Biochemist: The target is a TIGR02266 family protein from Myxococcia, possibly a single domain of it, and the binder is a 71-residue minibinder.

Target: MPPVWERRTSQRLPVQLHVIETHEDSIYFQRTANLSTGGLYLEGTTPHPPGTRVRLRFTLPGDETTIEVTGEIMPPAKEVDLGMGVRFVDLKPEDRERIDRFIEKAVGLPFER

Starting binder: QELRDALRVLRRDMRENGYTPSERPIRALIRRAVVRELRRRRRRRRPVRLEPEPLAEPGHFVLRFVDVDAQ

Predicted complex (target, then binder):
Amino acid sequence: MPPVWERRTSQRLPVQLHVIETHEDSIYFQRTANLSTGGLYLEGTTPHPPGTRVRLRFTLPGDETTIEVTGEIMPPAKEVDLGMGVRFVDLKPEDRERIDRFIEKAVGLPFER
Amino acid sequence: QELRDALRVLRRDMRENGYTPSERPIRALIRRAVVRELRRRRRRRRPVRLEPEPLAEPGHFVLRFVDVDAQ
């Protein structure tokens, strides 16, 4: 079930992707629990407090283009153990389209064939 | 060297968690991220080393860029 802030704008796909996060003097290697065009959830916890801005890099299966985006660590969700929520701050329109198409393919959405 | 060790740890953790992703895409992401950070830190003109450390979630880890003491 998607969080309230994403309920009407995008579908959240359960998928495990490798994500490279850069913050300060460190590079973090993590995995997603799910993905949407508005953000993603990381498995487990992150050492960053809510509000922290991080740089994220990942690649969608079947697409060689690297998506690079600034994310903001969200407060813990109360609804379910969704993991750590990260909202995309500056996702490029072409990258949003790549994510949207990836999700459509995975769930079989009839909206934009 | 440090990049090779980090990749080895990542591969092991991925296998232990049931992942079978292509090594090439993962390796390329890691290499680009590490090279980019090394270039950013060259402005300090201090030697650095990479210290890998596992995180609490299995298969997650961090590479820290630690300045080497000049003494």
């Amino acid at each position: 079930m998607p969080p309230v802030w994403e309920r009407r704008t995008s579908q959240r796909l359960p998928v495990q992707l490798h994500v490279i996060e850069t913050h300060e003097d460190s590079i973090y290697f993590q995995r997603t629990a799910n993905l949407s065009t508005g953000g993603l959830y990381l498995e487990g916890t992150t050492p960053h407090p809510p509000g922290t801005r991080v740089r994220l890099r990942f690649t969608l299966p079947g697409d060689e283009t690297t998506i690079e985006v600034t994310g903001e660590i969200m407060p813990p969700a109360k609804e379910v153990d969704l993991g750590m929520g990260v909202r995309f701050v500056d996702l490029k329109p072409e990258d949003r389209e790549r994510i949207d198409r990836f999700i459509e393919k995975a769930v079989g959405l009839p909206f934009e064939r | 060297q440090e990049l090779r060790d980090a990749l080895r740890v990542l591969r092991r953790d991925m296998r232990e968690n049931g992942y079978t992703p292509s090594e090439r895409p993962i390796r390329a992401l890691i290499r680009r991220a590490v090279v980019r950070e090394l270039r950013r830190r060259r402005r300090r003109r201090r030697p650095v080393r990479l210290e890998p450390e596992p995180l609490a979630e299995p298969g997650h880890f961090v590479l820290r860029f630690v300045d080497v003491d000049a003494q």

How does it sit?

Structural biologist: All structures and outcomes here are computed, with no experimental measurements behind them. The binder's second strand pairs with a target strand: Phe61, Leu63 and Phe65 form backbone hydrogen bonds with target Phe29, Ile27 and Asp25, respectively. Its second helix lies across the target's sheet, covering Ile20, Ile27 and Phe58.

Biochemist: The first step mutates the binder with Ile30Arg and His60Thr. What happens?

Structural biologist: Ile30, in the second helix, rests on target Ile20 and Phe29. Loop residue His60 touches target Gln30, Arg31 and Glu43 and hydrogen-bonds to the Arg31 backbone. Predicted binding is much weaker, with no reliable pose. A charge on that hydrophobic patch could be costly, as could losing the histidine.

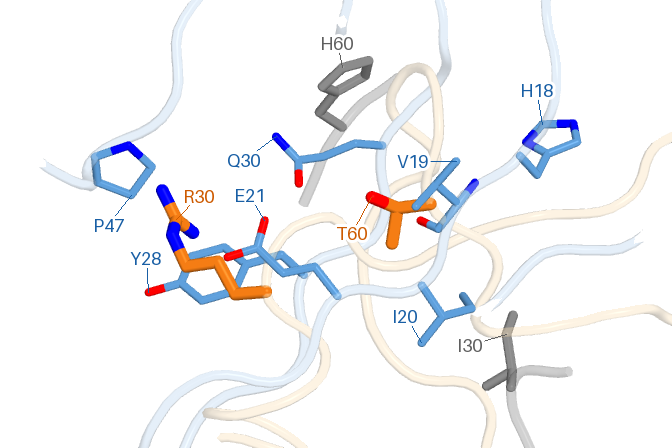
His60Thr and Ile30Arg overlaid on the earlier pose near target Ile20 and Gln30, with old side chains gray, new ones orange and target residues blue. Only one of the repeated predictions is pictured each time, with dashes for its possible hydrogen bonds; the description keeps to bonds found in a majority of the models.

Biochemist: What about Ile26Val with Glu37Thr?

Structural biologist: Both are in the second helix, Ile26 against target His18 and Glu37 against target Thr22 and Ile27. The pair ranks better and becomes the baseline. Val26 keeps its contact, while Thr37 only grazes its neighbours. Binder Leu55 gains target Tyr28, and binder Glu57 loses its salt bridge to target Arg31. Removing a charge beside Ile27 may help, but neither mutation is isolated.

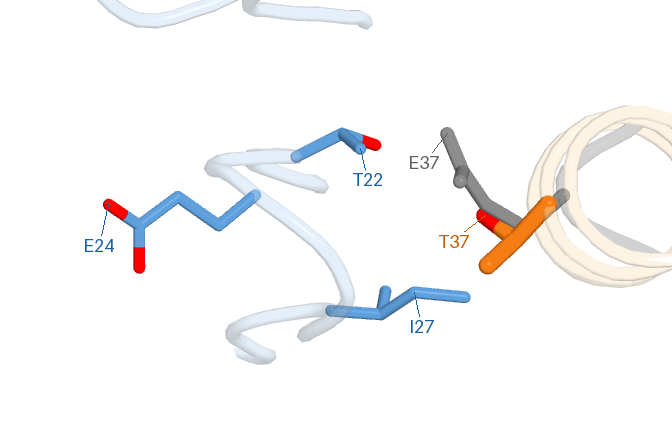
Glu37Thr beside target Thr22, Glu24 and Ile27.

Biochemist: And Ile30Ala with Phe61Pro?

Structural biologist: Ile30 covers target Ile20 and Phe29, and Phe61 meets that same Phe29 through both side chain and backbone. The modelled interaction gets far weaker, and the binder has no trustworthy placement. Alanine offers less hydrophobic surface, and proline lacks the amide hydrogen used in strand pairing, so both are suspects.

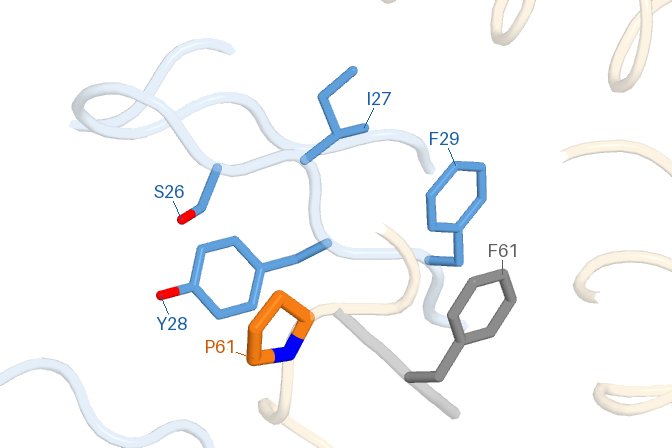
Phe61Pro overlaid on the earlier pose, by target Tyr28 and Phe29.

Biochemist: How do Leu29Met, Phe61Pro and Val62Ile fare?

Structural biologist: Helix residue Leu29 contacts target Ile20, Arg57, Phe58 and Thr66. In the strand, Phe61 pairs with target Phe29 and Val62 leans on target Tyr28. This ranks far worse, without a dependable pose. Two mutations are conservative, which makes proline the likeliest cause.

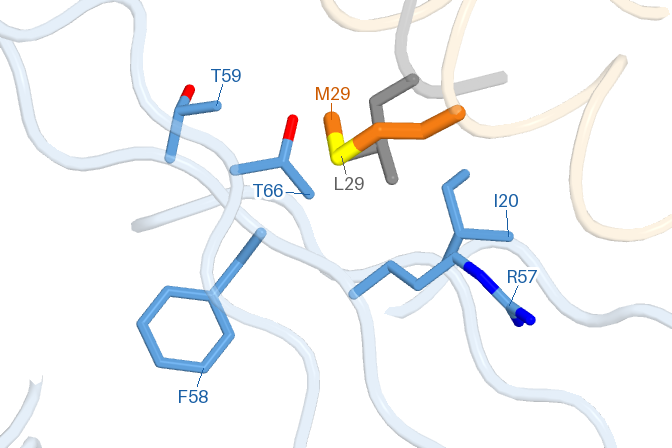
Leu29Met among target Ile20, Arg57, Phe58 and Thr66.

Biochemist: Take Arg36Phe, Leu55Ile and Arg64Gln.

Structural biologist: Arg36, on the helix, forms a salt bridge with target Glu68 but lies near the like charge of target Arg57. Leu55, in a loop, touches target Tyr28 and Gln30, while strand residue Arg64 skims target Asp25, Ser26 and Tyr28. The predicted effect is strongly negative, and the pose is uncertain. Losing the salt bridge may outweigh any relief from repulsion, though the other mutations could contribute.

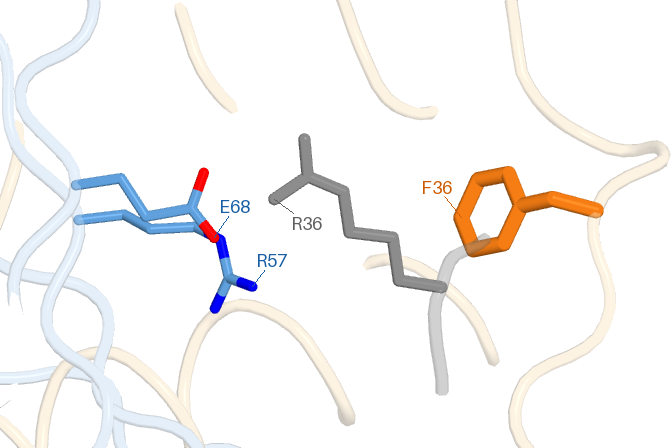
Arg36Phe overlaid on the earlier pose, near target Arg57 and Glu68.

Biochemist: What comes of Leu29Met, Arg41Ile and Val62Ile?

Structural biologist: Leu29 sits against target Ile20, Arg57, Phe58 and Thr66, helix residue Arg41 forms a salt bridge with target Asp25, and Val62 touches target Tyr28. Predicted binding is much stronger, so all three enter the baseline. Met29 gives up Ile20 but keeps the rest, Ile41 lies against Asp25 without the salt bridge, and Ile62 stays on Tyr28. Binder Leu63 picks up target Phe29. Flexible methionine and the larger, strand-friendly isoleucine may fit more snugly, but the credit cannot be divided.

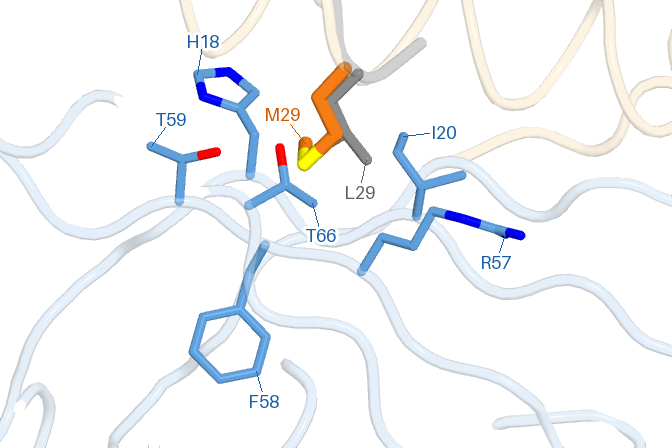
Leu29Met beside target Arg57, Phe58 and Thr66.

Biochemist: Next, Pro25Gln and Phe61Pro?

Structural biologist: Pro25, early in the second helix, contacts target Glu64, and Phe61 pairs with target Phe29. The variant ranks far below the baseline and cannot be placed with confidence. Disrupted strand pairing is plausible, although glutamine might also unsettle the start of the helix.

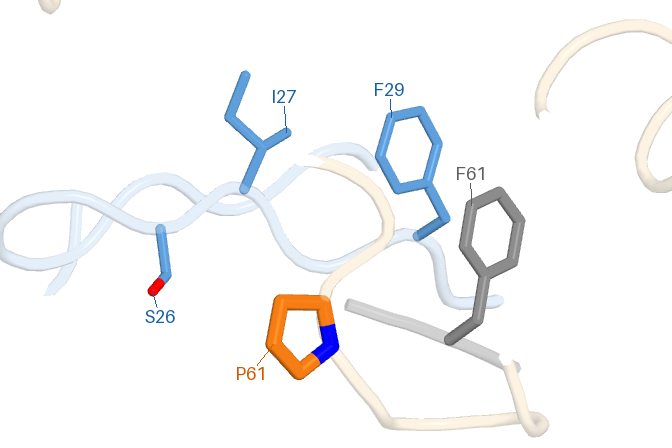
Phe61Pro overlaid on the earlier pose, near target Ile27 and Phe29.

Biochemist: Suppose Phe61Pro comes with Glu23Asp.

Structural biologist: Loop residue Glu23 only brushes target Pro61 and Gly62, whereas binder Phe61 is hydrogen-bonded to target Phe29. The modelled interaction gets much weaker. Asp23 makes no lasting contact, and the new proline lies against target Ser26 and Tyr28, with the Phe29 bond gone. Binder Tyr19 also loses its hydrogen bonds to the backbone of target Val19 and Gln30. New packing elsewhere, including binder Met29 on target Ile20, apparently cannot compensate.

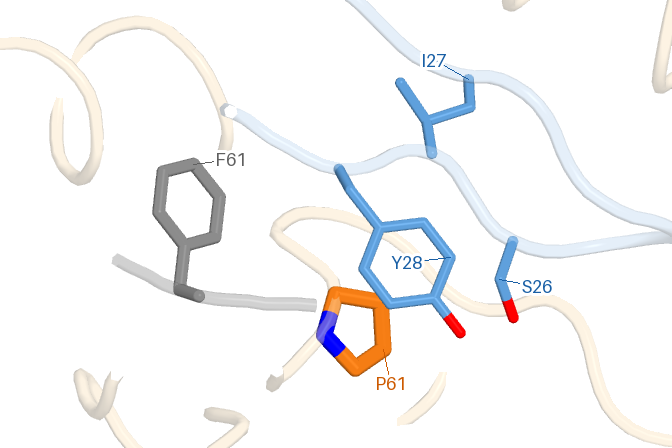
Phe61Pro by target Ser26 and Tyr28, with the old binder overlaid on the new pose.

Biochemist: What do Arg44Ala and Phe65Glu do?

Structural biologist: Both positions face target Asp25. Arg44 reaches it from the helix with a salt bridge, and Phe65 pairs with its backbone while also covering target Ile27. Predicted binding is far weaker, with no credible pose. Removing a positive charge and adding a negative one beside an aspartate is probably unfavorable, and Ile27 would lose an aromatic neighbour.

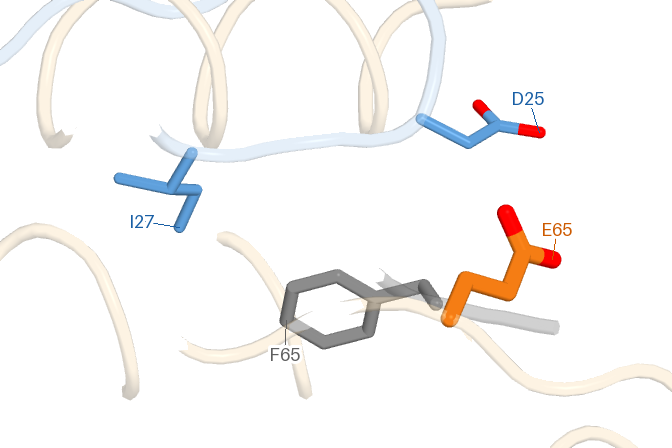
Phe65Glu overlaid on the earlier pose, beside target Asp25 and Ile27.

Biochemist: And Tyr19Glu, Phe61Glu and Ile62Leu together?

Structural biologist: From its loop, Tyr19 touches target His18, Ile20, Phe29, Gln30 and Arg31, and hydrogen-bonds to the backbone of target Val19 and Gln30. Phe61 also lies on target Phe29, and Ile62 on target Tyr28. The predicted effect is heavily negative, leaving the pose unresolved. Two carboxylates are probably poor substitutes for aromatic rings around Phe29.

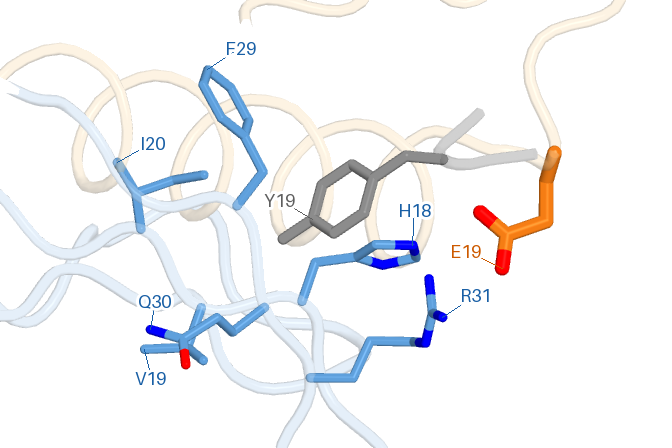
Tyr19Glu overlaid on the earlier pose, among target Val19, Ile20, Phe29 and Gln30.

Biochemist: How about Pro21Thr, Glu23Gly and Leu63Met?

Structural biologist: In the loop, Pro21 touches target His18 and Glu23 grazes target Pro61 and Gly62. Leu63 pairs with target Ile27 and rests on target Phe29. This step ranks much worse. Met63 preserves both interactions, but neither Thr21 nor Gly23 holds a contact. Despite some gains elsewhere, binder Tyr19 loses target Ile20 and its bond to target Val19. A floppier loop may position the tyrosine less well.

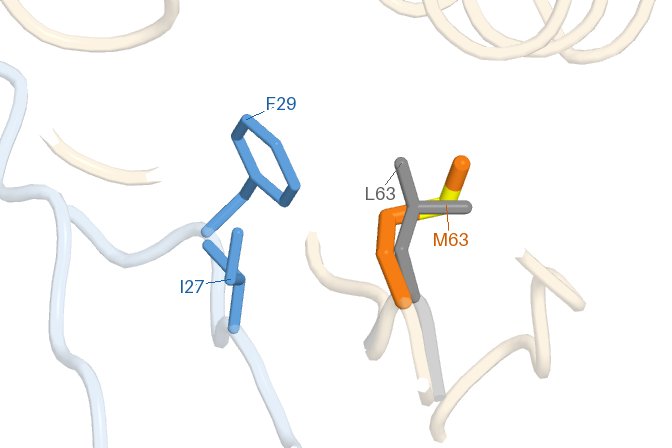
Leu63Met beside target Ile27 and Phe29.

Biochemist: Consider Arg32Leu, Leu55Asp and Leu63Ile.

Structural biologist: Helix residue Arg32 hydrogen-bonds to target Thr66, Leu55 nestles against target Tyr28, Gln30 and Pro47, and Leu63 meets target Ile27 and Phe29. The modelled interaction gets far weaker, and no convincing pose emerges. Leucine cannot supply arginine's side-chain hydrogen bond, and aspartate likely suits the tyrosine and proline rings poorly. The part played by Ile63 is unclear.

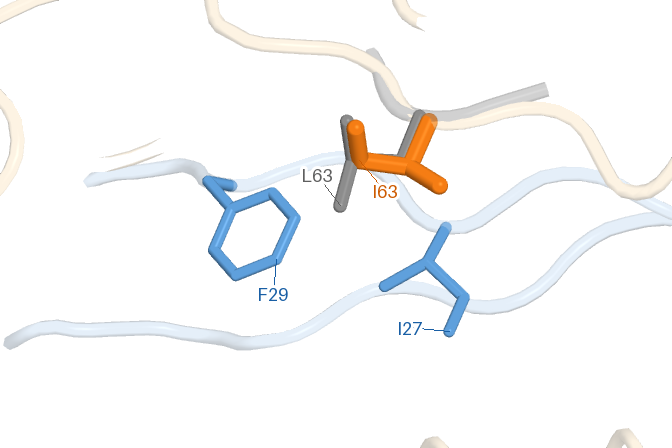
Leu63Ile near target Ile27 and Phe29.

Biochemist: What happens with Arg44Lys, Pro58Arg and Arg64Lys?

Structural biologist: Arg44 has its salt bridge to target Asp25, loop residue Pro58 bonds through its backbone to target Arg31, and Arg64 lightly touches target Asp25 and Ser26. Predicted binding is much weaker. Both lysines keep those contacts, but Arg58 lies against target Gly44 without the Arg31 bond. Binder Tyr19 loses both backbone bonds to the target, although binder Arg46 gains a salt bridge to target Asp25. Proline's rigidity may have been holding the loop in place.

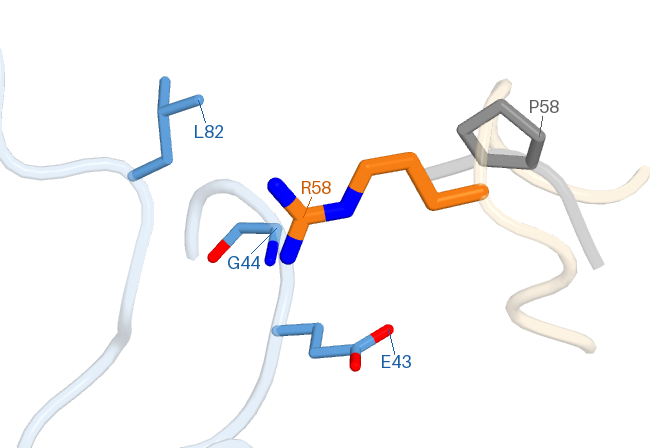
Pro58Arg near target Glu43 and Gly44.

Biochemist: And Ile30Ala with Phe61Pro on the present baseline?

Structural biologist: Here Ile30 contacts just target Ile20, and Phe61 still pairs with target Phe29. The variant ranks worse, and its pose shifts. Ala30 still reaches Ile20, while the proline moves onto target Ser26 and Tyr28. Binder Ile62 now pairs with target Ile27 and touches Phe29, suggesting that the strand slips in register. That may offset some damage, but binder Tyr19 loses its contacts with target Val19, Ile20 and Gln30.

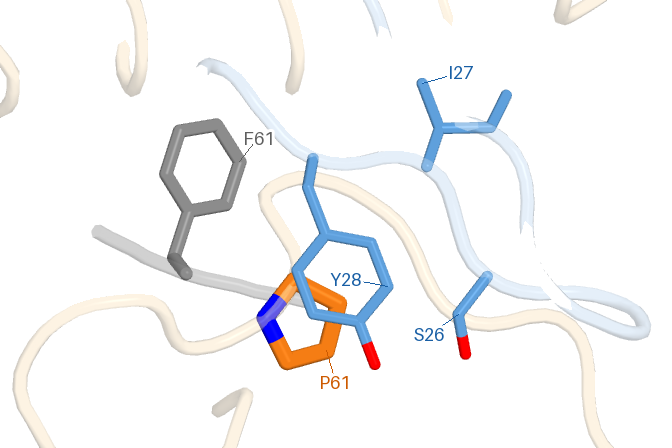
Phe61Pro near target Ser26, Ile27 and Tyr28, with the old binder overlaid on the new pose.

Biochemist: What of Glu16Ala with Phe61Pro?

Structural biologist: Glu16, in the first helix, has no persistent target contact, while Phe61 bonds to and covers target Phe29. The predicted effect is sharply negative, with no reliable placement. Since only Phe61 has contacts to lose, the proline is again the probable cause.

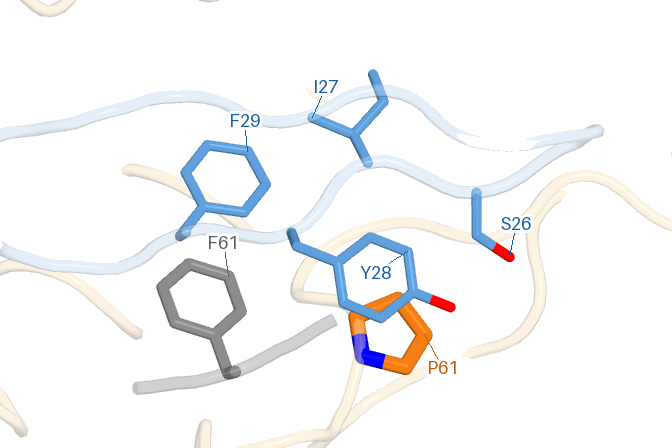
Phe61Pro overlaid on the earlier pose, beside target Tyr28 and Phe29.

Biochemist: How do Glu23Trp, Ile62Tyr and Phe65His compare?

Structural biologist: Glu23 skims target Pro61 and Gly62, Ile62 lies on target Tyr28, and Phe65 sits against target Asp25 and Ile27. They rank far worse, and the pose is in doubt. The larger rings may crowd the interface, and histidine is a more polar partner for Ile27, but the causes cannot be separated.

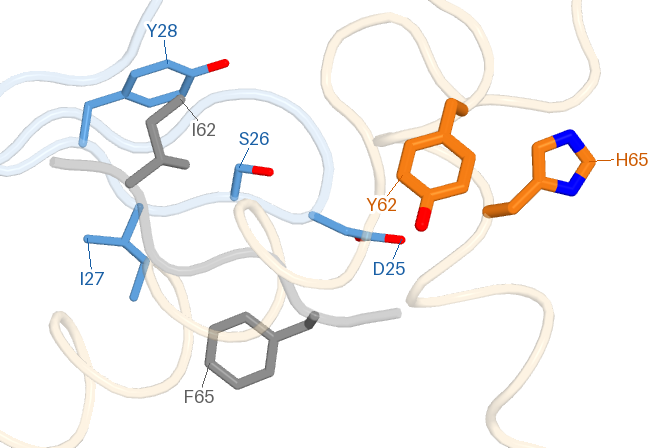
Ile62Tyr and Phe65His overlaid on the earlier pose, along target Asp25 to Tyr28.

Biochemist: Which design comes out best overall?

Structural biologist: The one carrying Ile26Val, Leu29Met, Glu37Thr, Arg41Ile and Val62Ile. It ranks far better than the start, and its interface is predicted with confidence.

Final binder: QELRDALRVLRRDMRENGYTPSERPVRAMIRRAVVRTLRRIRRRRRPVRLEPEPLAEPGHFILRFVDVDAQ

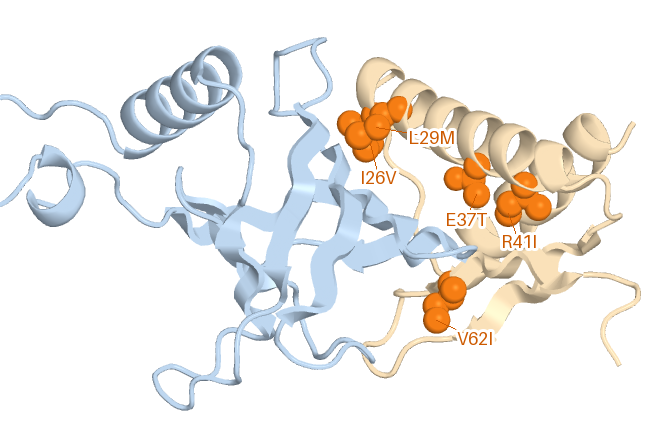
The final complex, with the target pale blue, the binder pale orange and side chains that differ from the start as orange spheres.

Biochemist: So what does this target want from a binder?

Structural biologist: The predictions favor an unbroken binder strand paired with target Asp25, Ile27 and Phe29, carrying hydrophobic side chains at Phe61, Ile62, Leu63 and Phe65. They favor an aromatic hydrogen-bonder at binder Tyr19, with loop residues Pro21, Leu55, Pro58 and His60 retained. On the helix, nonpolar Val26, Met29 and Ile30 cover target His18, Phe58 and Ile20, and uncharged residues serve at binder positions 37 and 41. Binder Arg32, Arg36 and Arg44 supply polar partners for target Thr66, Glu68 and Asp25.

Every step combines mutations, so these preferences are inferences. The predictions argue most consistently against proline at binder position 61, and also against charges on the hydrophobic patch around target Ile20 and Phe29, acid beside target Asp25, and changes that dislodge binder Tyr19.